Client: What is the starting design, and how does it sit?

Consultant: It is a nanobody against a putative ligase from an unclassified Mesorhizobium. All structures and binding outcomes here come from computation, not measurement.

Client: The target, possibly a single domain, reads: MSGEPWYGIGRNGQAFFRWDLASHDPTDRLFFAILAEQMIVPILESRAVAWQRELGLGGKRIRPSHRHISLAMLGDHDGLPRLLVEDACYAGSLVRAQVFDVSFNRLSSFGGGALVLRASDGIPQFEAFWRAFTAALLDSPLKRAVPNSIEPHVTLLRDKARVSKVEERAVEPIGWTVREFVLIHSFLRQDRYQVIRRWQLSGQDDAHAVM

The starting nanobody, numbered sequentially along its chain, reads: QVQLQESGGGLVAAGGSLRLSCAASGNISSFYIMGWYRQAPGKERELVASIDVYGSTAYADSVKGRFTISRDNAKNTVYLAMASLKPEDTAVYYCAAGKYWFPFGGGRDESDYDYWGQGTQVTVSS

Here is the predicted structure of the unmutated complex.
């Protein structure tokens, strides 16, 4: 069973829970994320194609431009409510954090049949960012969207039949400098993302005294 | 300060209908979730239905298809339309409201709600 909450939200009064989703077909997802840097996207895809072939996985690769580190899920909807988007943009505007590096050196399997890249020893600078991000959301109406804990990872593909049998292994590290986080509108029927808002992280040199 | 006032409870024959209303008063800001809970004698209080400010709803399995929650944001009022009532629906029904939004089936925990009404009795006779 996956450890992530399951969403089932619709304007027809259907239930929030996964066992009730069959009576409603949401069209729009809203979430906060860190998108993979543009220069890294083709490298991730080249590796994902190679690993999928090597491991004999028949599932669907995540669209290369959609690969990301998930931060907080704001649910699935039948049209995004205007007030929810406004609240999310406000909450994002409260985040104060510095740019940081991420590096992923393990290929592994997560629940839901996800083949992922993760870090073997965590990412300490991500933890500092995560504290700032969660502090901002905890001080907003969206505090219940913040998971209790998070392991940063990038999903490459999903294959429910075979991924659970993939043993974790070391891989050549791949990563980038995180300079922004985003609020994403996912058009679920079109497999398309729209970035609603971007927030730039601050540089690490602000403490330099010129005087 | 916020006060919640339930109305519409009473005695009704099995198969009958009732509509409960809950109006918020006092210093009203937007509530991000509102809901109805019920407690039968000797039982734990349980969620009946919830609705958020964005219009999303949830129902207990035992009432799905028979009860409908709705919200009038202009009046800060939530309603519970109850149809096809059964003796097992007999309970004290409580209105609740919360300041926080929940993307994952919110309103299941009583701690999700910051304000509670006094309750209204619904009795369904066989």

Consultant: The binder's CDR3 runs across the site: Tyr100 meets target Pro141 and Lys143, Trp101 meets Leu74, Leu84 and Leu142, and Phe102 lies against Arg144. Binder Pro103 and Phe104 both rest on target Met73. Binder Tyr32 in CDR1 and Tyr54 in CDR2 each hydrogen-bond to target Asp87.

Client: What happens in the first trial, tyrosine 32 to lysine?

Consultant: The variant is a better predicted binder and becomes the running best. Lysine gives up the hydrogen bond to target Asp87 and only grazes Pro141. However, the pose shifts and binder Asp112 gains a salt bridge with target Arg18, so the benefit may be indirect.

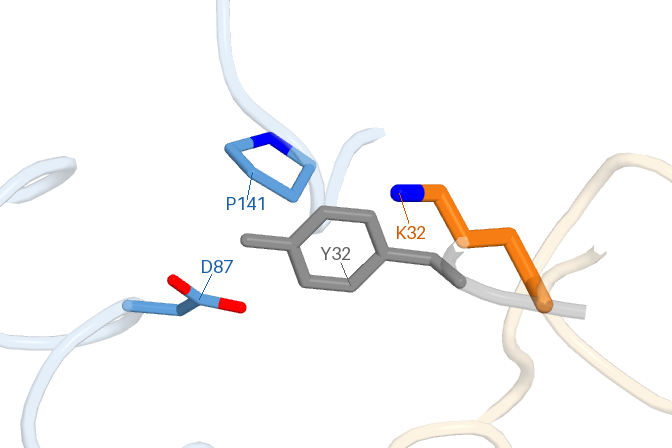
Tyrosine 32 to lysine near target Asp87 and Pro141, with the old side chain gray, the new one orange and target residues blue. Only one of the repeated predictions is pictured each time, with dashes for its possible hydrogen bonds; some don't hold up in repeat predictions, and the text doesn't count them.

Client: And aspartate 109 to serine, in CDR3?

Consultant: It comes out behind in the prediction. Aspartate only brushes target Arg18, and serine makes no lasting contact. The binder moves and its Asp112 loses the bridge to that arginine, which may explain the cost.

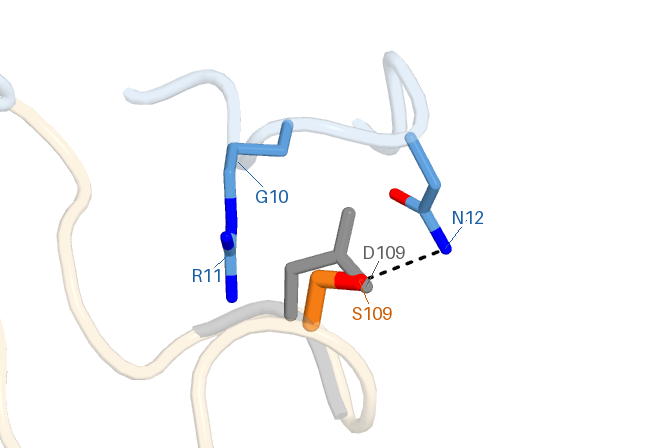
Aspartate 109 to serine near target Gly10, Arg11 and Asn12, with the old binder overlaid on the new pose.

Client: What about phenylalanine 104 to leucine?

Consultant: That is predicted to destabilize the complex greatly. Phenylalanine packs against target Tyr7, Arg18 and Met73, and its backbone hydrogen-bonds to Arg18. With leucine, no reliable pose emerges, suggesting that this spot needs a broad, flat ring.

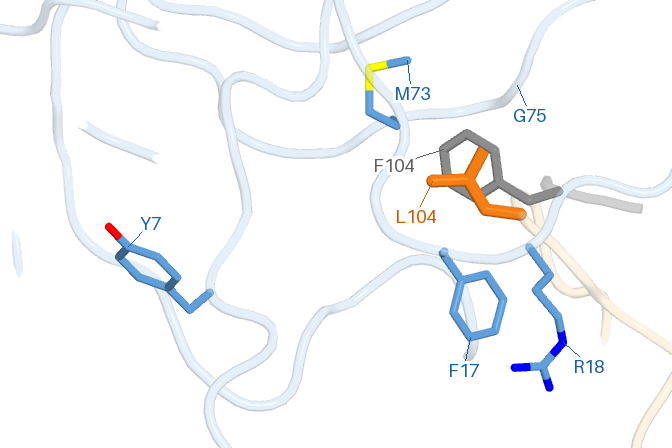
Phenylalanine 104 to leucine among target Tyr7, Arg18 and Met73.

Client: How does serine 111 to aspartate fare?

Consultant: It is a poorer predicted binder. This CDR3 serine has no consistent contact, and aspartate hardly reaches target Arg11. The pose shifts and binder Asp112 again parts from target Arg18, perhaps disturbed by the neighboring negative charge.

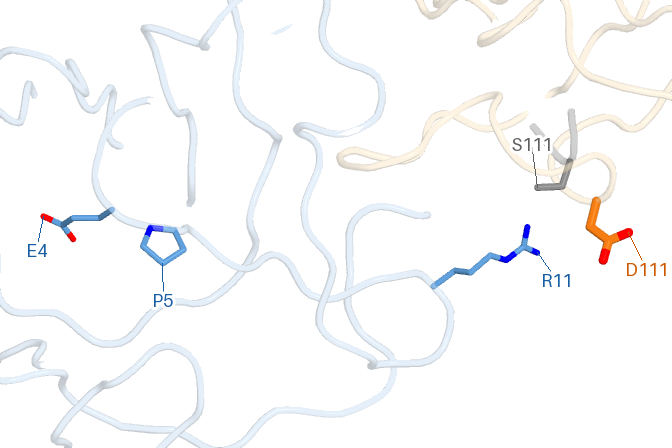
Serine 111 to aspartate near target Glu4, Pro5 and Arg11.

Client: And proline 103 to serine?

Consultant: The design falls far behind in the prediction. Proline nestles against target Leu74 and Ala145, whereas the serine variant cannot be placed with confidence. Proline probably supplies both a nonpolar surface and a stiff backbone that positions the binder's adjacent aromatic rings.

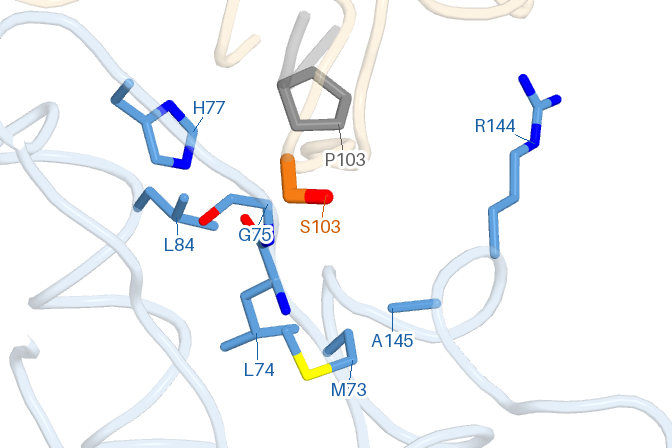
Proline 103 to serine beside target Leu74 and Ala145.

Client: What does tyrosine 100 to aspartate do?

Consultant: It is predicted to stabilize the complex, and joins Lys32 in the running best. Tyrosine simply lies against target Lys143 and Arg144. Aspartate forms salt bridges with both and still packs against the arginine, so a negative charge seems to suit this positive patch.

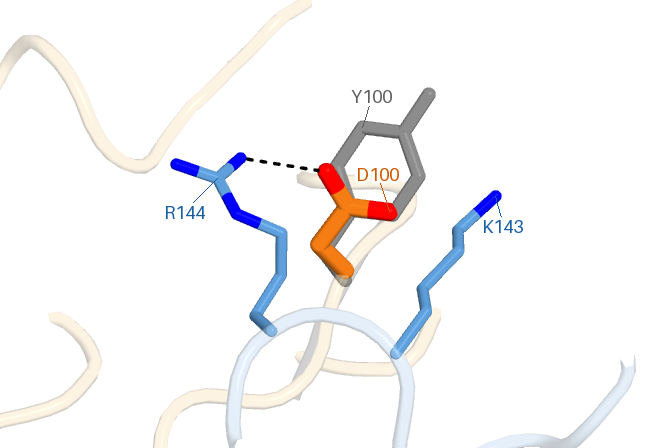
Tyrosine 100 to aspartate beside target Lys143 and Arg144.

Client: How about phenylalanine 102 to leucine?

Consultant: This makes a much poorer predicted binder. Both side chains touch target Arg144, but with leucine the pose shifts and binder Phe104 leaves target Trp19. An aromatic face can stack against arginine, and may thereby hold the loop in place.

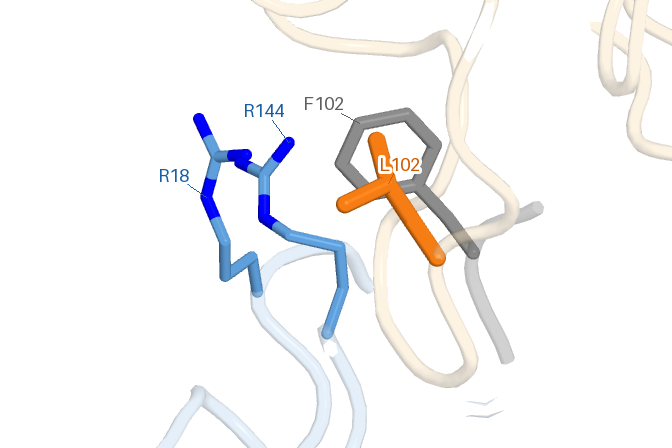
Phenylalanine 102 to leucine near target Arg18 and Arg144.

Client: And aspartate 100 to glutamate?

Consultant: Glutamate comes out behind in the prediction. It keeps the salt bridge to target Lys143 and the packing on Arg144, but loses the Arg144 bridge as the pose moves. Its extra carbon apparently puts the charge in a less useful place.

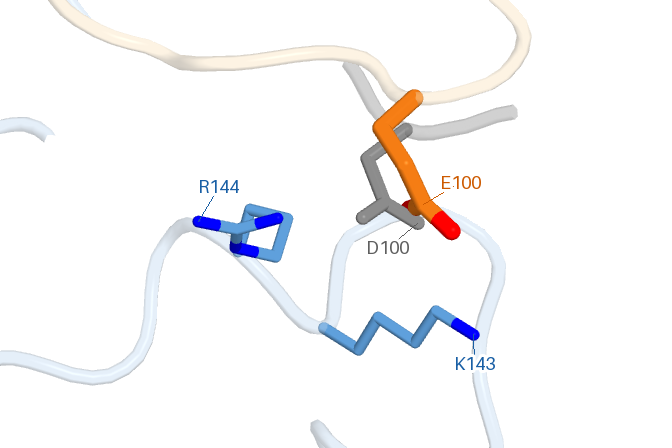
Aspartate 100 to glutamate beside target Lys143 and Arg144.

Client: What comes of glycine 106 to serine together with aspartate 109 to valine?

Consultant: The pair comes out ahead in the prediction, and both changes enter the running best. Neither old residue holds a steady contact in the preceding design. Now Val109 packs against target Phe16 and Leu21, while Ser106 skims Arg18. In the shifted pose, binder Gly105 gains a backbone hydrogen bond to target Arg18, and binder Tyr54 leaves target Leu142. Valine's nonpolar contacts are a plausible benefit, but neither change is tested alone.

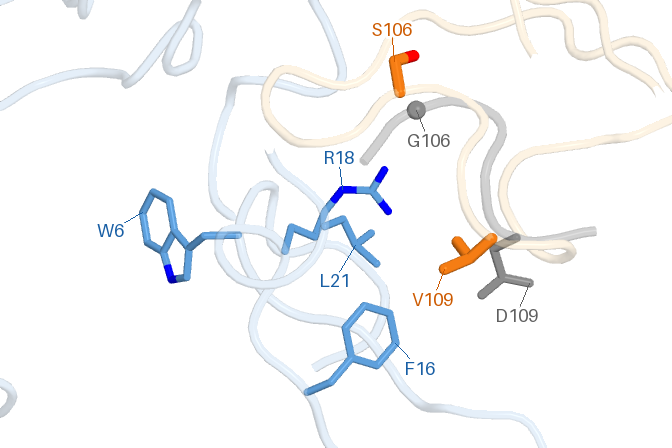
Glycine 106 to serine and aspartate 109 to valine near target Phe16, Arg18 and Leu21.

Client: In that design, what about aspartate 100 to tyrosine?

Consultant: The reversal is predicted to destabilize the complex. Tyrosine rests against target Lys143 and Arg144 without either salt bridge, and binder Val109 loses target Phe16. Charge pairing appears to matter here too.

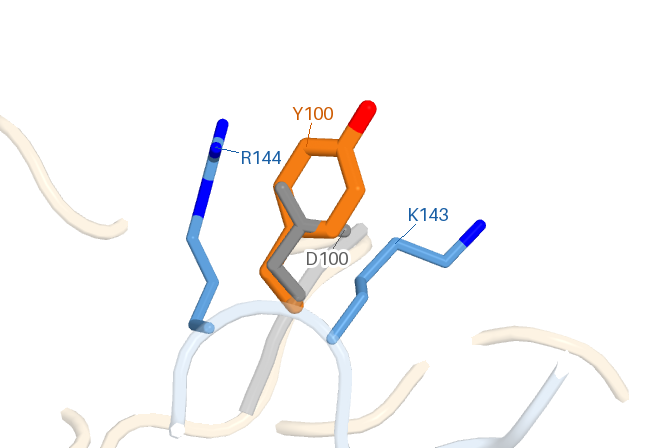
Aspartate 100 to tyrosine beside target Lys143 and Arg144.

Client: And glycine 107 to alanine?

Consultant: Alanine gives a poorer predicted binder. It packs against target Arg18 and Trp19, where this CDR3 glycine only grazes Arg18. The pose shifts, bringing binder Tyr54 onto target Leu142 and binder Phe102 onto target Trp6. But binder Phe102 and Phe104 both lose their hold on Arg18, including Phe104's backbone hydrogen bond. The added methyl group seems to displace more valuable contacts than it creates.

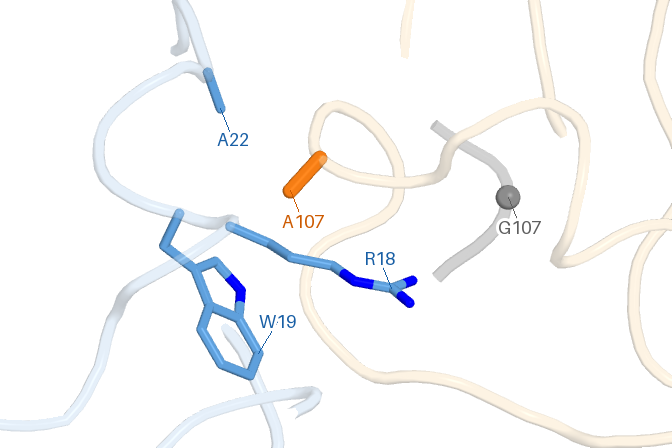
Glycine 107 to alanine near target Arg18 and Trp19, with the old binder overlaid on the new pose.

Client: How does aspartate 100 to histidine compare?

Consultant: It lands behind the running best in the prediction. Histidine packs against target Arg144 and hydrogen-bonds to it, but both salt bridges vanish, and binder Val109 slips off target Phe16. A mostly neutral ring seems a weak substitute for the negative charge.

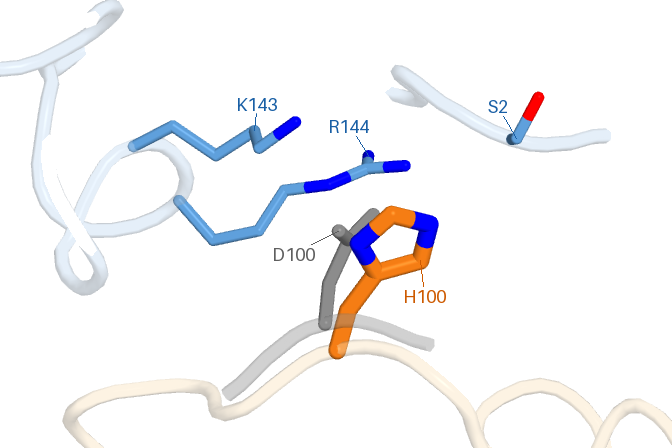
Aspartate 100 to histidine beside target Lys143 and Arg144.

Client: What about tyrosine 54 to phenylalanine with serine 106 to asparagine?

Consultant: Together they are predicted to destabilize the complex severely. Tyr54 packs against target Pro81, Leu83, Leu84 and Asp87 and hydrogen-bonds to the last, while Ser106 just brushes target Arg18. The variant has no dependable pose. Losing tyrosine's hydroxyl could be responsible, but so could fitting the larger asparagine into the loop.

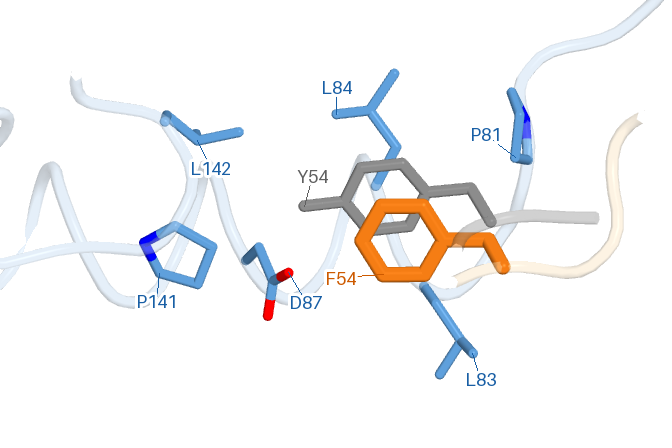
Tyrosine 54 to phenylalanine near target Pro81, Leu83, Leu84 and Asp87, with the variant overlaid on the earlier design's pose.

Client: And phenylalanine 104 to tyrosine?

Consultant: It comes out about level in the prediction, so the running best keeps phenylalanine. Tyrosine preserves the backbone hydrogen bond to target Arg18 and the packing on Arg18, Trp19, Met73 and Gly75, and adds contact with Asp76. Considering the leucine result, the aromatic ring appears to be what counts.

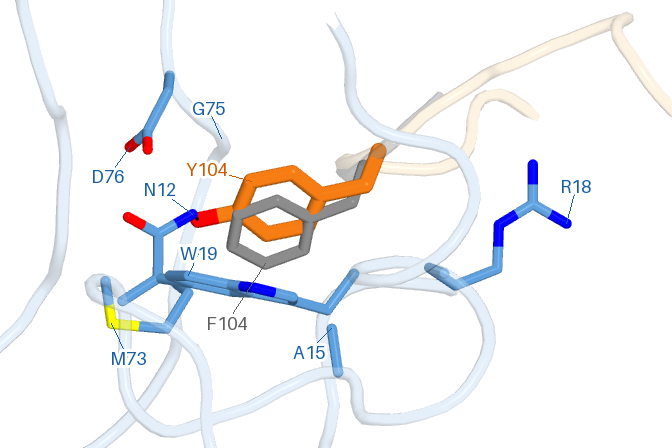
Phenylalanine 104 to tyrosine among target Arg18, Trp19, Met73, Gly75 and Asp76.

Client: What happens with phenylalanine 102 to glutamate?

Consultant: The result is a far poorer predicted binder. Phenylalanine packs against target Arg18 and Arg144; glutamate keeps only Arg144, adding a salt bridge to it. The pose shifts, and binder Phe104 loses target Trp19 and Arg18, hydrogen bond included. As with leucine, removing the ring seems to unsettle the loop, and the charge pair does not compensate.

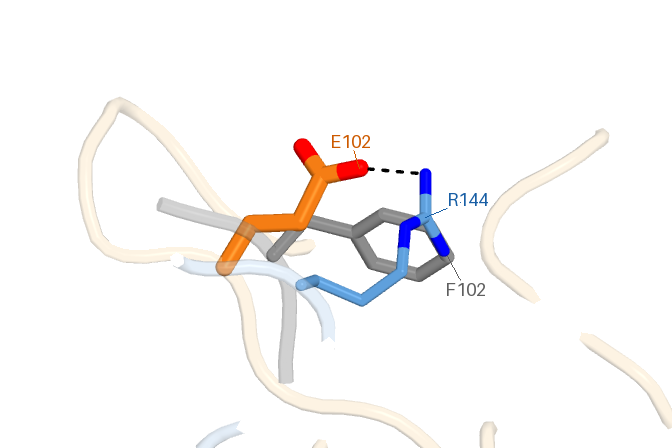
Phenylalanine 102 to glutamate beside target Arg144, with the old binder overlaid on the new pose.

Client: Which design is best overall?

Consultant: The one carrying Lys32, Asp100, Ser106 and Val109. It is a far better predicted binder than the start, with a confidently modelled interface. Its sequence is: QVQLQESGGGLVAAGGSLRLSCAASGNISSFKIMGWYRQAPGKERELVASIDVYGSTAYADSVKGRFTISRDNAKNTVYLAMASLKPEDTAVYYCAAGKDWFPFGSGRVESDYDYWGQGTQVTVSS

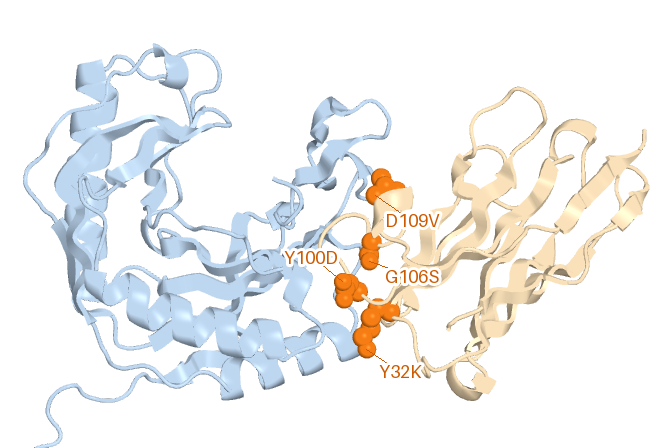
The whole final complex, with the target pale blue, the binder pale orange and side chains that differ from the start as orange spheres.

Client: So what does this target want from a binder?

Consultant: The predictions favor an interface carried mainly by CDR3. In the binder, that means a short acidic side chain at 100 for target Lys143 and Arg144, phenylalanine at 102, proline at 103, and phenylalanine or tyrosine at 104. Binder Trp101 sits against target leucines, though it is never varied. Target Arg18 is a hub, engaging the binder's Phe102, Asp112 and backbone at 104 and 105.

With less certainty, since they are changed only in pairs, the predictions favor binder Tyr54 against target Asp87, and Val109, alongside Ser106, against target Phe16 and Leu21. Lysine is preferred to tyrosine at binder position 32, perhaps indirectly.

They disfavor removing the binder's rings at 102 to 104, lengthening or neutralizing Asp100, enlarging Gly107, and placing serine at 109 or aspartate at 111. A new contact can be a poor trade if it pulls the loop away from target Arg18.